Researcher: A strand histidine, close to an acidic helix, marks this site on a HicB family antitoxin from Coriobacteriia.

The target: MPKAEEYTYRVLWLADDEVFMGTAAEFPSLSHAADSQKAALEGIVELVADVLADMEERGEHPPIPFGRRPFSGKYALRMSTEQHRRIAMEAAEQGVSINQLLVSRI

The starting nanobody: EVQLVESGGGLVQPGGSLRLSCAASGFSISSVYYIGWVRRAPGKGEELVAYIYIRSGFTWYADSVKGRFTISADISKNTAYLQMNSLRVEDTAVYYCARSGPYGSFFTELAYWGQGTLVTVSS

Here is the predicted structure of the unmutated complex.
Amino acid sequence: MPKAEEYTYRVLWLADDEVFMGTAAEFPSLSHAADSQKAALEGIVELVADVLADMEERGEHPPIPFGRRPFSGKYALRMSTEQHRRIAMEAAEQGVSINQLLVSRI
Amino acid sequence: EVQLVESGGGLVQPGGSLRLSCAASGFSISSVYYIGWVRRAPGKGEELVAYIYIRSGFTWYADSVKGRFTISADISKNTAYLQMNSLRVEDTAVYYCARSGPYGSFFTELAYWGQGTLVTVSS
Repeated sequence: MPKAEEYTYRVLWLADDEVFMGTAAEFPSLSHAADSQKAALEGIVELVADVLADMEERGEHPPIPFGRRPFSGKYALRMSTEQHRRIAMEAAEQGVSINQLLVSRI
Repeated sequence: EVQLVESGGGLVQPGGSLRLSCAASGFSISSVYYIGWVRRAPGKGEELVAYIYIRSGFTWYADSVKGRFTISADISKNTAYLQMNSLRVEDTAVYYCARSGPYGSFFTELAYWGQGTLVTVSS
């Protein structure tokens, strides 16, 4: 069972709501609103810890933290036929592979 | 079946007080992460008013209501409350009780909102 500290956290200022929002990348539905960056981070970490404990009790498997995941650097993209045609034409016009074009746009 | 039923809304003069109740059924409020209140004023979007993180007792309030509103939960009655003091005309809205989703999602799932109770602040 991974520890809460192993996950990937972000704190965002949401100007429309005038609040700091803590989020966890591996748990995209979780968030915690607070009045400071520190409180938002502490709250989202506490929430993840509680969720992990509940998942263990239910016999559920949590997401693997990004820091534990192997990444090959290979990924098969799916897109519409129209998107595929467009990037194929653009790559040819620029004299690069489709992979080079896509990676340059990340 | 998971239900949240709000009550305690009504007409009140500016400066007055109301206490909203949110009775939960089909689940224990001790088993959720968050219980909170969202309001929807006429012609306006949704505003998160307050929430409580049940396990730690941490409370959060929107700046518009800080010092005037107090959220609480009574586990034995399976009920959450919003005490609203020093009410203003701009507090006029339909107030919805909401809970976190079963995997901890923060008030984004309408299935976990109540039907709402109307609060009108008018002289």

How do they meet?

Modeller: All structures and binding effects here are computed, not measured. Binder Tyr34, Tyr51 and Phe58 surround target His32, while binder Tyr33, Tyr53 and Arg55 face the helix bearing Leu47, Asp50 and Asp54.

Researcher: What do the binder mutations V32I and I52L do?

Modeller: Computed binding goes up, making this the reference, the design we build on and compare against. Neither position steadily touches the target, so any effect is probably indirect. Binder Phe107 gains packing against target Ala33.

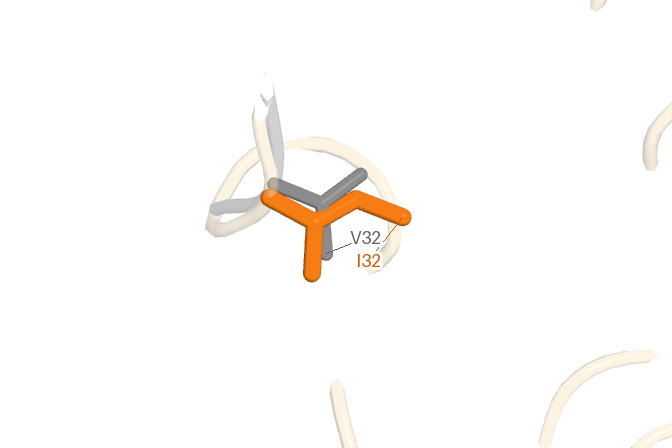
V32I, with no target residue close enough to draw; close-ups show old side chains gray, new ones orange and target residues blue. Throughout, dashed lines are the polar contacts of just the one model drawn; the text counts only contacts that most of the models share.

Researcher: And Y33F, Y34S and Y103W?

Modeller: Computed binding drops sharply, leaving no reliable pose. Binder Tyr33 hydrogen-bonds to target Asp54, and binder Tyr103 to target Arg58 and Glu60. Both replacements lack the hydroxyl, which may matter, as may shortening Tyr34.

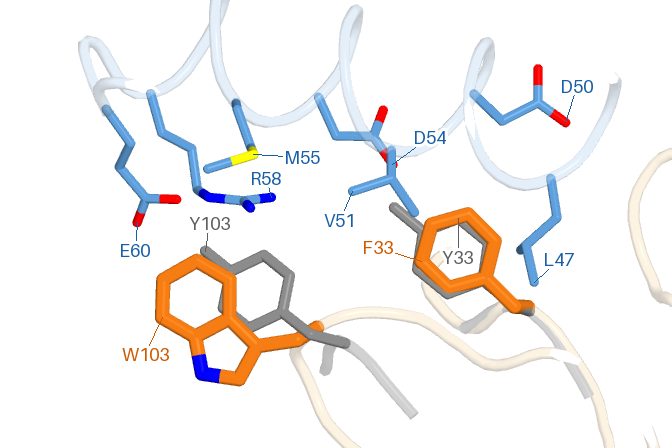
Y103W and Y33F overlaid on the reference pose, near target Asp54, Arg58 and Glu60.

Researcher: What about Y53R, Y103F and T108S?

Modeller: The round is predicted to be deleterious. Arg53 forms a salt bridge with target Asp50, but Phe103 in CDR3 loses the tyrosine's hydrogen bonds and its packing on target Val51, plausibly outweighing that gain.

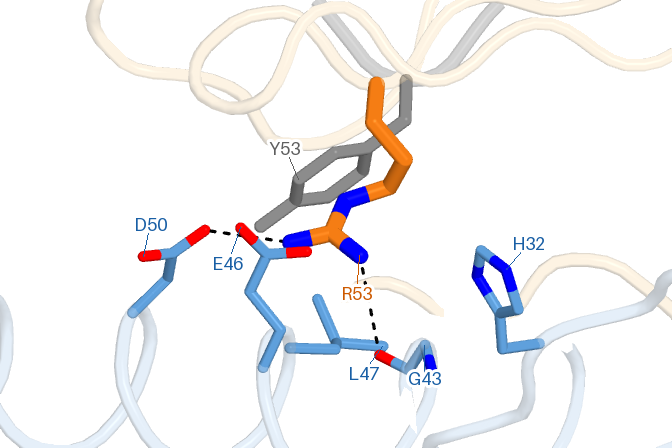
Y53R among target His32, Leu47 and Asp50.

Researcher: Within CDR3, Y103R, S105T and F107Y?

Modeller: Computed binding goes down. All three new residues merely graze the target. Tyr103's bonds disappear, along with Ser105's backbone pairing with target Ser29 and Phe107's packing on target Ala33.

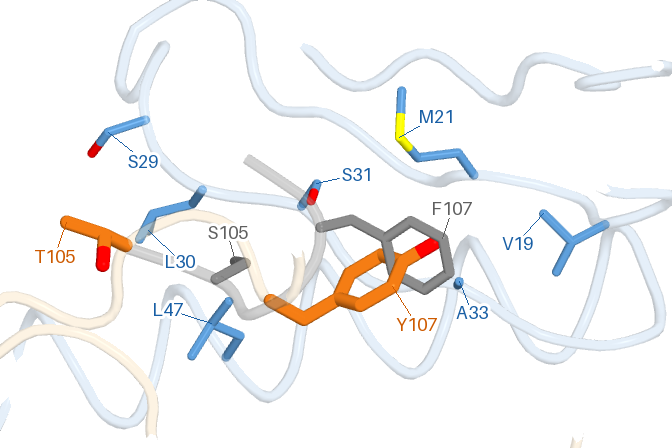
F107Y and S105T beside target Ser29, Ser31 and Ala33.

Researcher: Y51L with E109T?

Modeller: That pair is predicted to be deleterious. Leucine in CDR2 cannot reproduce Tyr51's hydrogen bond to the backbone of target Ala33, and binder Tyr53 lets go of target Leu47 and Asp50. Glu109 has little contact to lose.

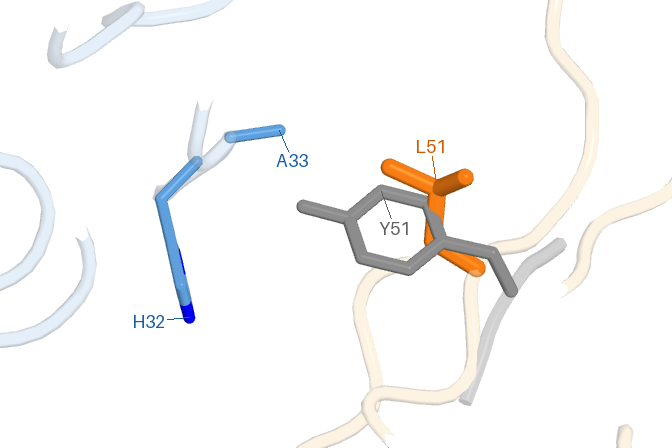
Y51L beside target His32 and Ala33.

Researcher: How do Y51R, R55L and S105I fare?

Modeller: Computed binding falls steeply, and placement becomes uncertain. Leucine cannot keep Arg55's salt bridge to target Asp54, and the other mutations alter residues that bond to the target's backbone. Any could contribute.

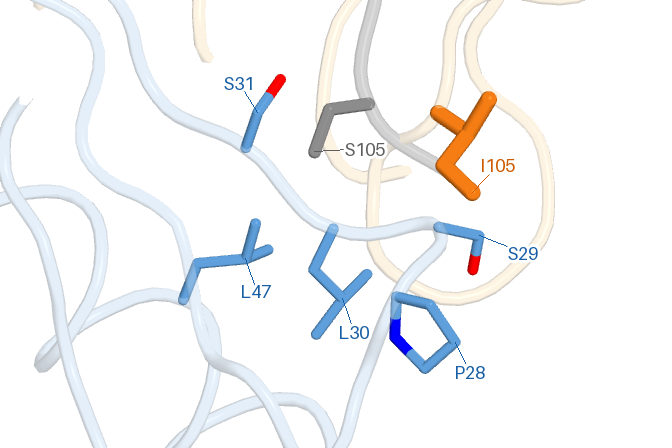
S105I overlaid on the reference pose, near target Ser29, Leu30 and Ser31.

Researcher: Y33G and F58L?

Modeller: They are predicted to be strongly deleterious, with no dependable pose. Glycine removes the CDR1 ring lying against target Leu47, Asp50 and Val51, while leucine replaces the ring against target His32 and Ala34. Lost packing is a likely cause.

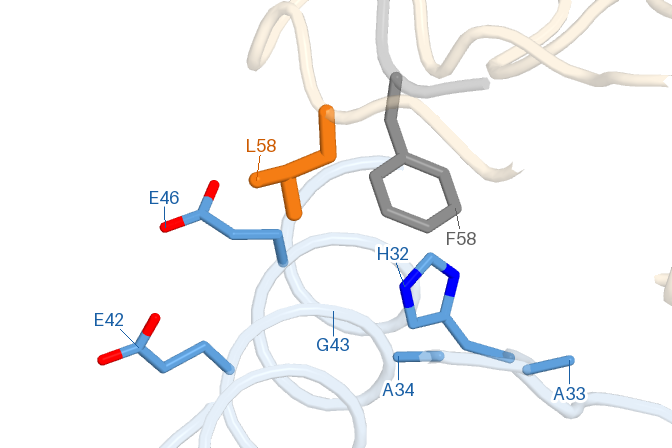
F58L near target His32 and Ala34.

Researcher: What of Y33V with S56I?

Modeller: Computed binding goes far down, and no clear pose emerges. Valine is hydrophobic but short, and its side chain cannot hydrogen-bond to target Asp54. Ser56 only brushes target Glu46, though a bulkier isoleucine might also interfere.

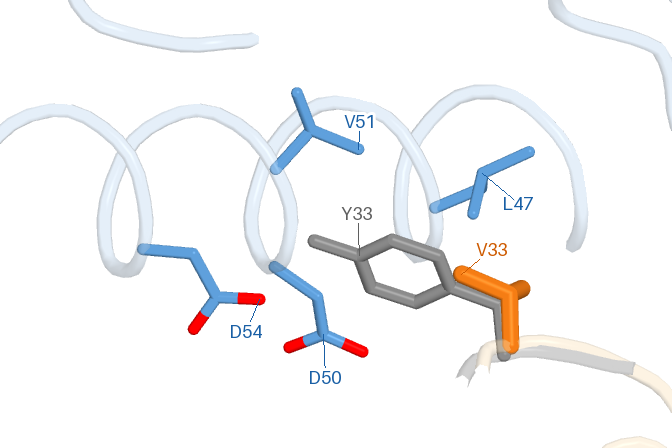
Y33V overlaid on the reference pose, facing target Leu47, Val51 and Asp54.

Researcher: Y34W, S56H and Y103R?

Modeller: The prediction is strongly deleterious, without a trustworthy pose. Tryptophan may crowd the space Tyr34 occupies by target His32 and Leu47, and Arg103 would bring a positive charge near target Arg58.

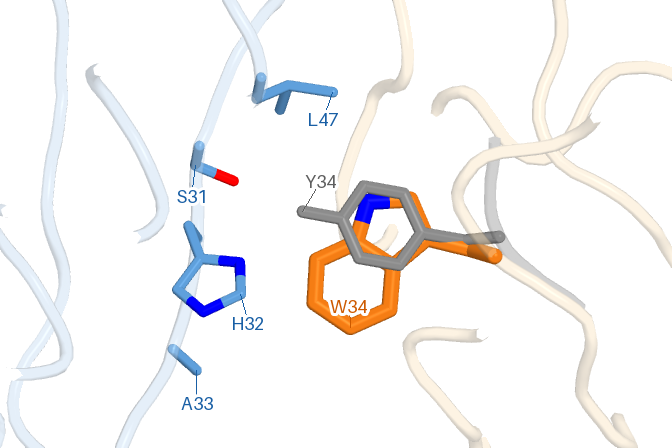
Y34W beside target His32 and Leu47.

Researcher: And S56H, T108R and L110F?

Modeller: Computed binding goes up, and all three enter the reference. Arg108 forms a salt bridge with target Asp17, in a loop the threonine does not contact. His56 rests against target Glu46 and hydrogen-bonds to Asp50, while Phe110 makes no steady contact. Either new polar link could explain the gain.

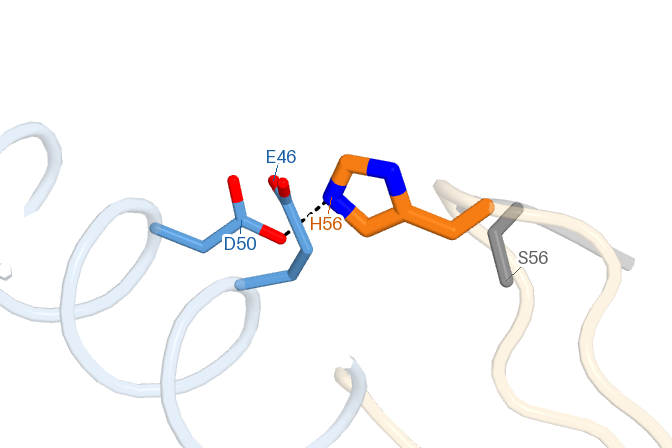
S56H beside target Glu46 and Asp50.

Researcher: What happens with Y51A and R55Y?

Modeller: Computed binding drops heavily, with no settled pose. Alanine lacks the ring and hydroxyl that meet target His32 and Ala33, and tyrosine lacks the charge that pairs with target Asp54. Both strand and helix contacts probably suffer.

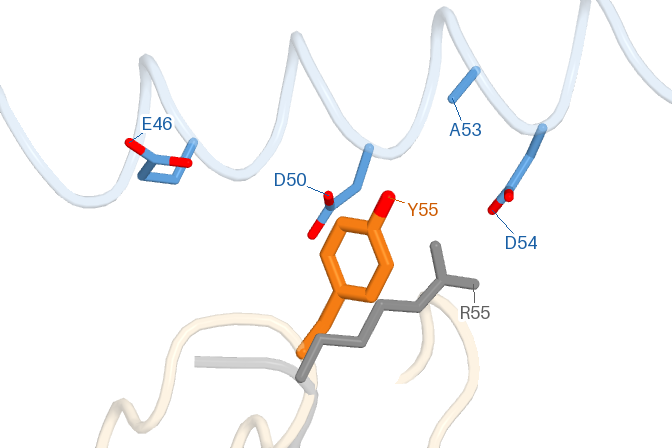
R55Y overlaid on the reference pose, near target Asp50 and Asp54.

Researcher: Y33K and Y53V?

Modeller: These are predicted to be strongly deleterious, and the binder cannot be placed reliably. Lysine might seem suited to an acidic helix, but both tyrosines combine hydrogen bonding with packing on target Leu47, which charge alone may not replace.

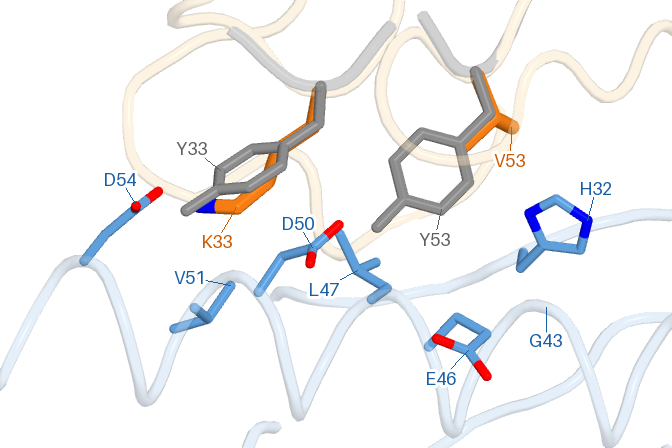
Y33K and Y53V overlaid on the reference pose, facing target Leu47, Asp50 and Asp54.

Researcher: How about Y103G, F107Y and R108E?

Modeller: Computed binding goes down sharply, leaving the pose unresolved. Glu108 would face target Asp17 with a like charge, glycine removes the ring on target Arg58, and Tyr107 adds a hydroxyl near hydrophobic target Val19. Their effects cannot be separated.

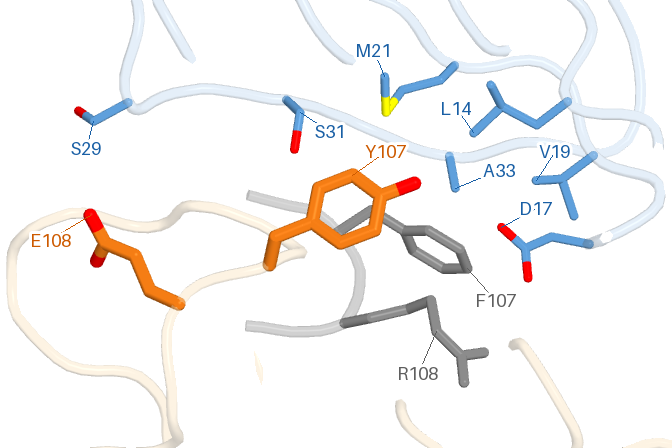
F107Y and R108E near target Asp17, Val19 and Ala33.

Researcher: Y34L, H56S and E109D?

Modeller: This round is predicted to be beneficial and becomes the reference. Leu34 gives up the tyrosine's contacts, the restored Ser56 hydrogen-bonds to target His32, and binder Tyr53 shifts from target Leu47 to Ser31 and Ala33. A smaller residue 34 may permit that rearrangement. Asp109 has no steady contact.

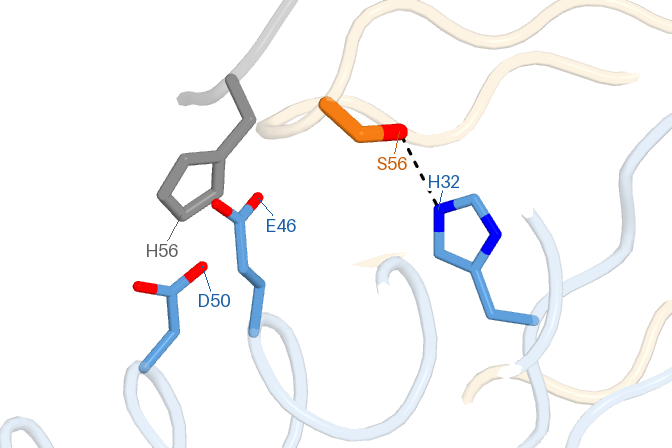
H56S with target His32, Glu46 and Asp50.

Researcher: What do the reversions I32V and R108T do?

Modeller: Computed binding falls a long way. Thr108 loses the salt bridge to target Asp17, and binder Tyr103 loses its packing on target Val51 and its bond to Arg58. Binder position 32 has no steady contact either way, so the lost charge is the likelier cause.

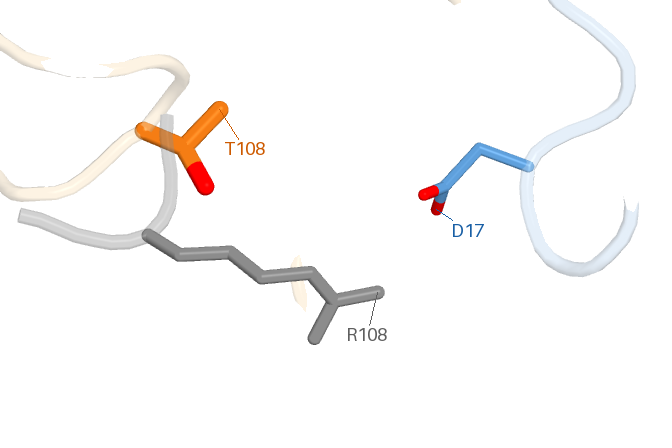
R108T beside target Asp17.

Researcher: Y53R, Y103G and A111P?

Modeller: Together they are predicted to be strongly deleterious, with no credible pose. They remove Tyr53's ring from the target strand and Tyr103's from target Val51, Met55, Arg58 and Glu60. Ala111 makes no steady contact, but proline could distort CDR3.

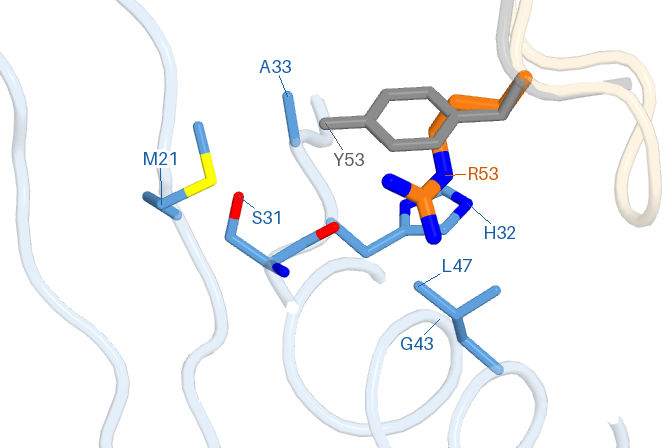
Y53R overlaid on the reference pose, near target Ser31, His32 and Ala33.

Researcher: And Y33R, Y53R and S56I?

Modeller: Computed binding goes far down, and the pose is uncertain. Flexible arginines probably pack less well than the rings they replace, and isoleucine lacks Ser56's hydroxyl for target His32.

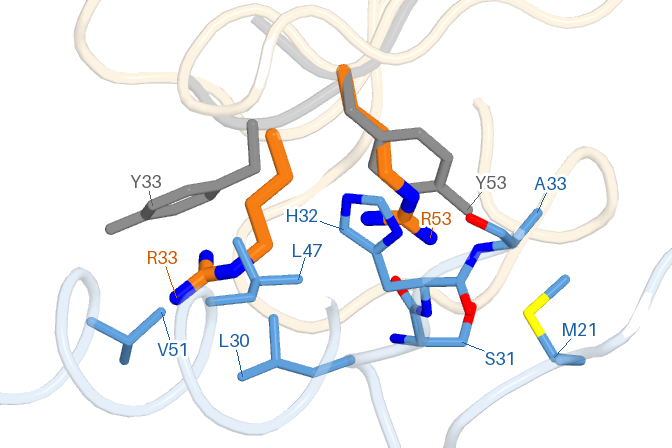
Y53R and Y33R overlaid on the reference pose, near target His32, Leu47 and Val51.

Researcher: Which design comes out best overall?

Modeller: The one carrying V32I, Y34L, I52L, T108R, E109D and L110F. Its predicted binding is far better than the start's, with a confidently modelled interface.

Its sequence: EVQLVESGGGLVQPGGSLRLSCAASGFSISSIYLIGWVRRAPGKGEELVAYLYIRSGFTWYADSVKGRFTISADISKNTAYLQMNSLRVEDTAVYYCARSGPYGSFFRDFAYWGQGTLVTVSS

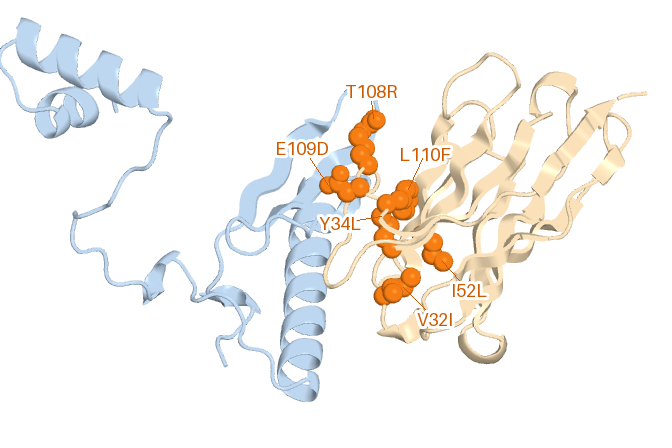
The final complex, with the target pale blue, the binder pale orange and side chains that differ from the start as orange spheres.

Researcher: So what does this target want from a binder?

Modeller: The predictions favor tyrosines that both pack and hydrogen-bond: binder Tyr33 against target Leu47, Val51 and Asp54, binder Tyr103 against target Met55, Arg58 and Glu60, and binder Tyr53 along the target's His32 strand. The binder's Tyr51 and Phe58 rings also cover that strand, with small, polar Ser56 and Ser105 alongside, while its Trp60, Phe106 and Phe107 cover hydrophobic target Leu14, Val19 and Met21. Positive charge is favored at binder Arg55 and Arg108, opposite target Asp54 and Asp17.

The predictions disfavor shrinking or charging those tyrosines, removing their hydroxyls, enlarging Ser105 or Phe107, and giving up either salt bridge. Because the mutations come in groups, each single-position preference remains an inference.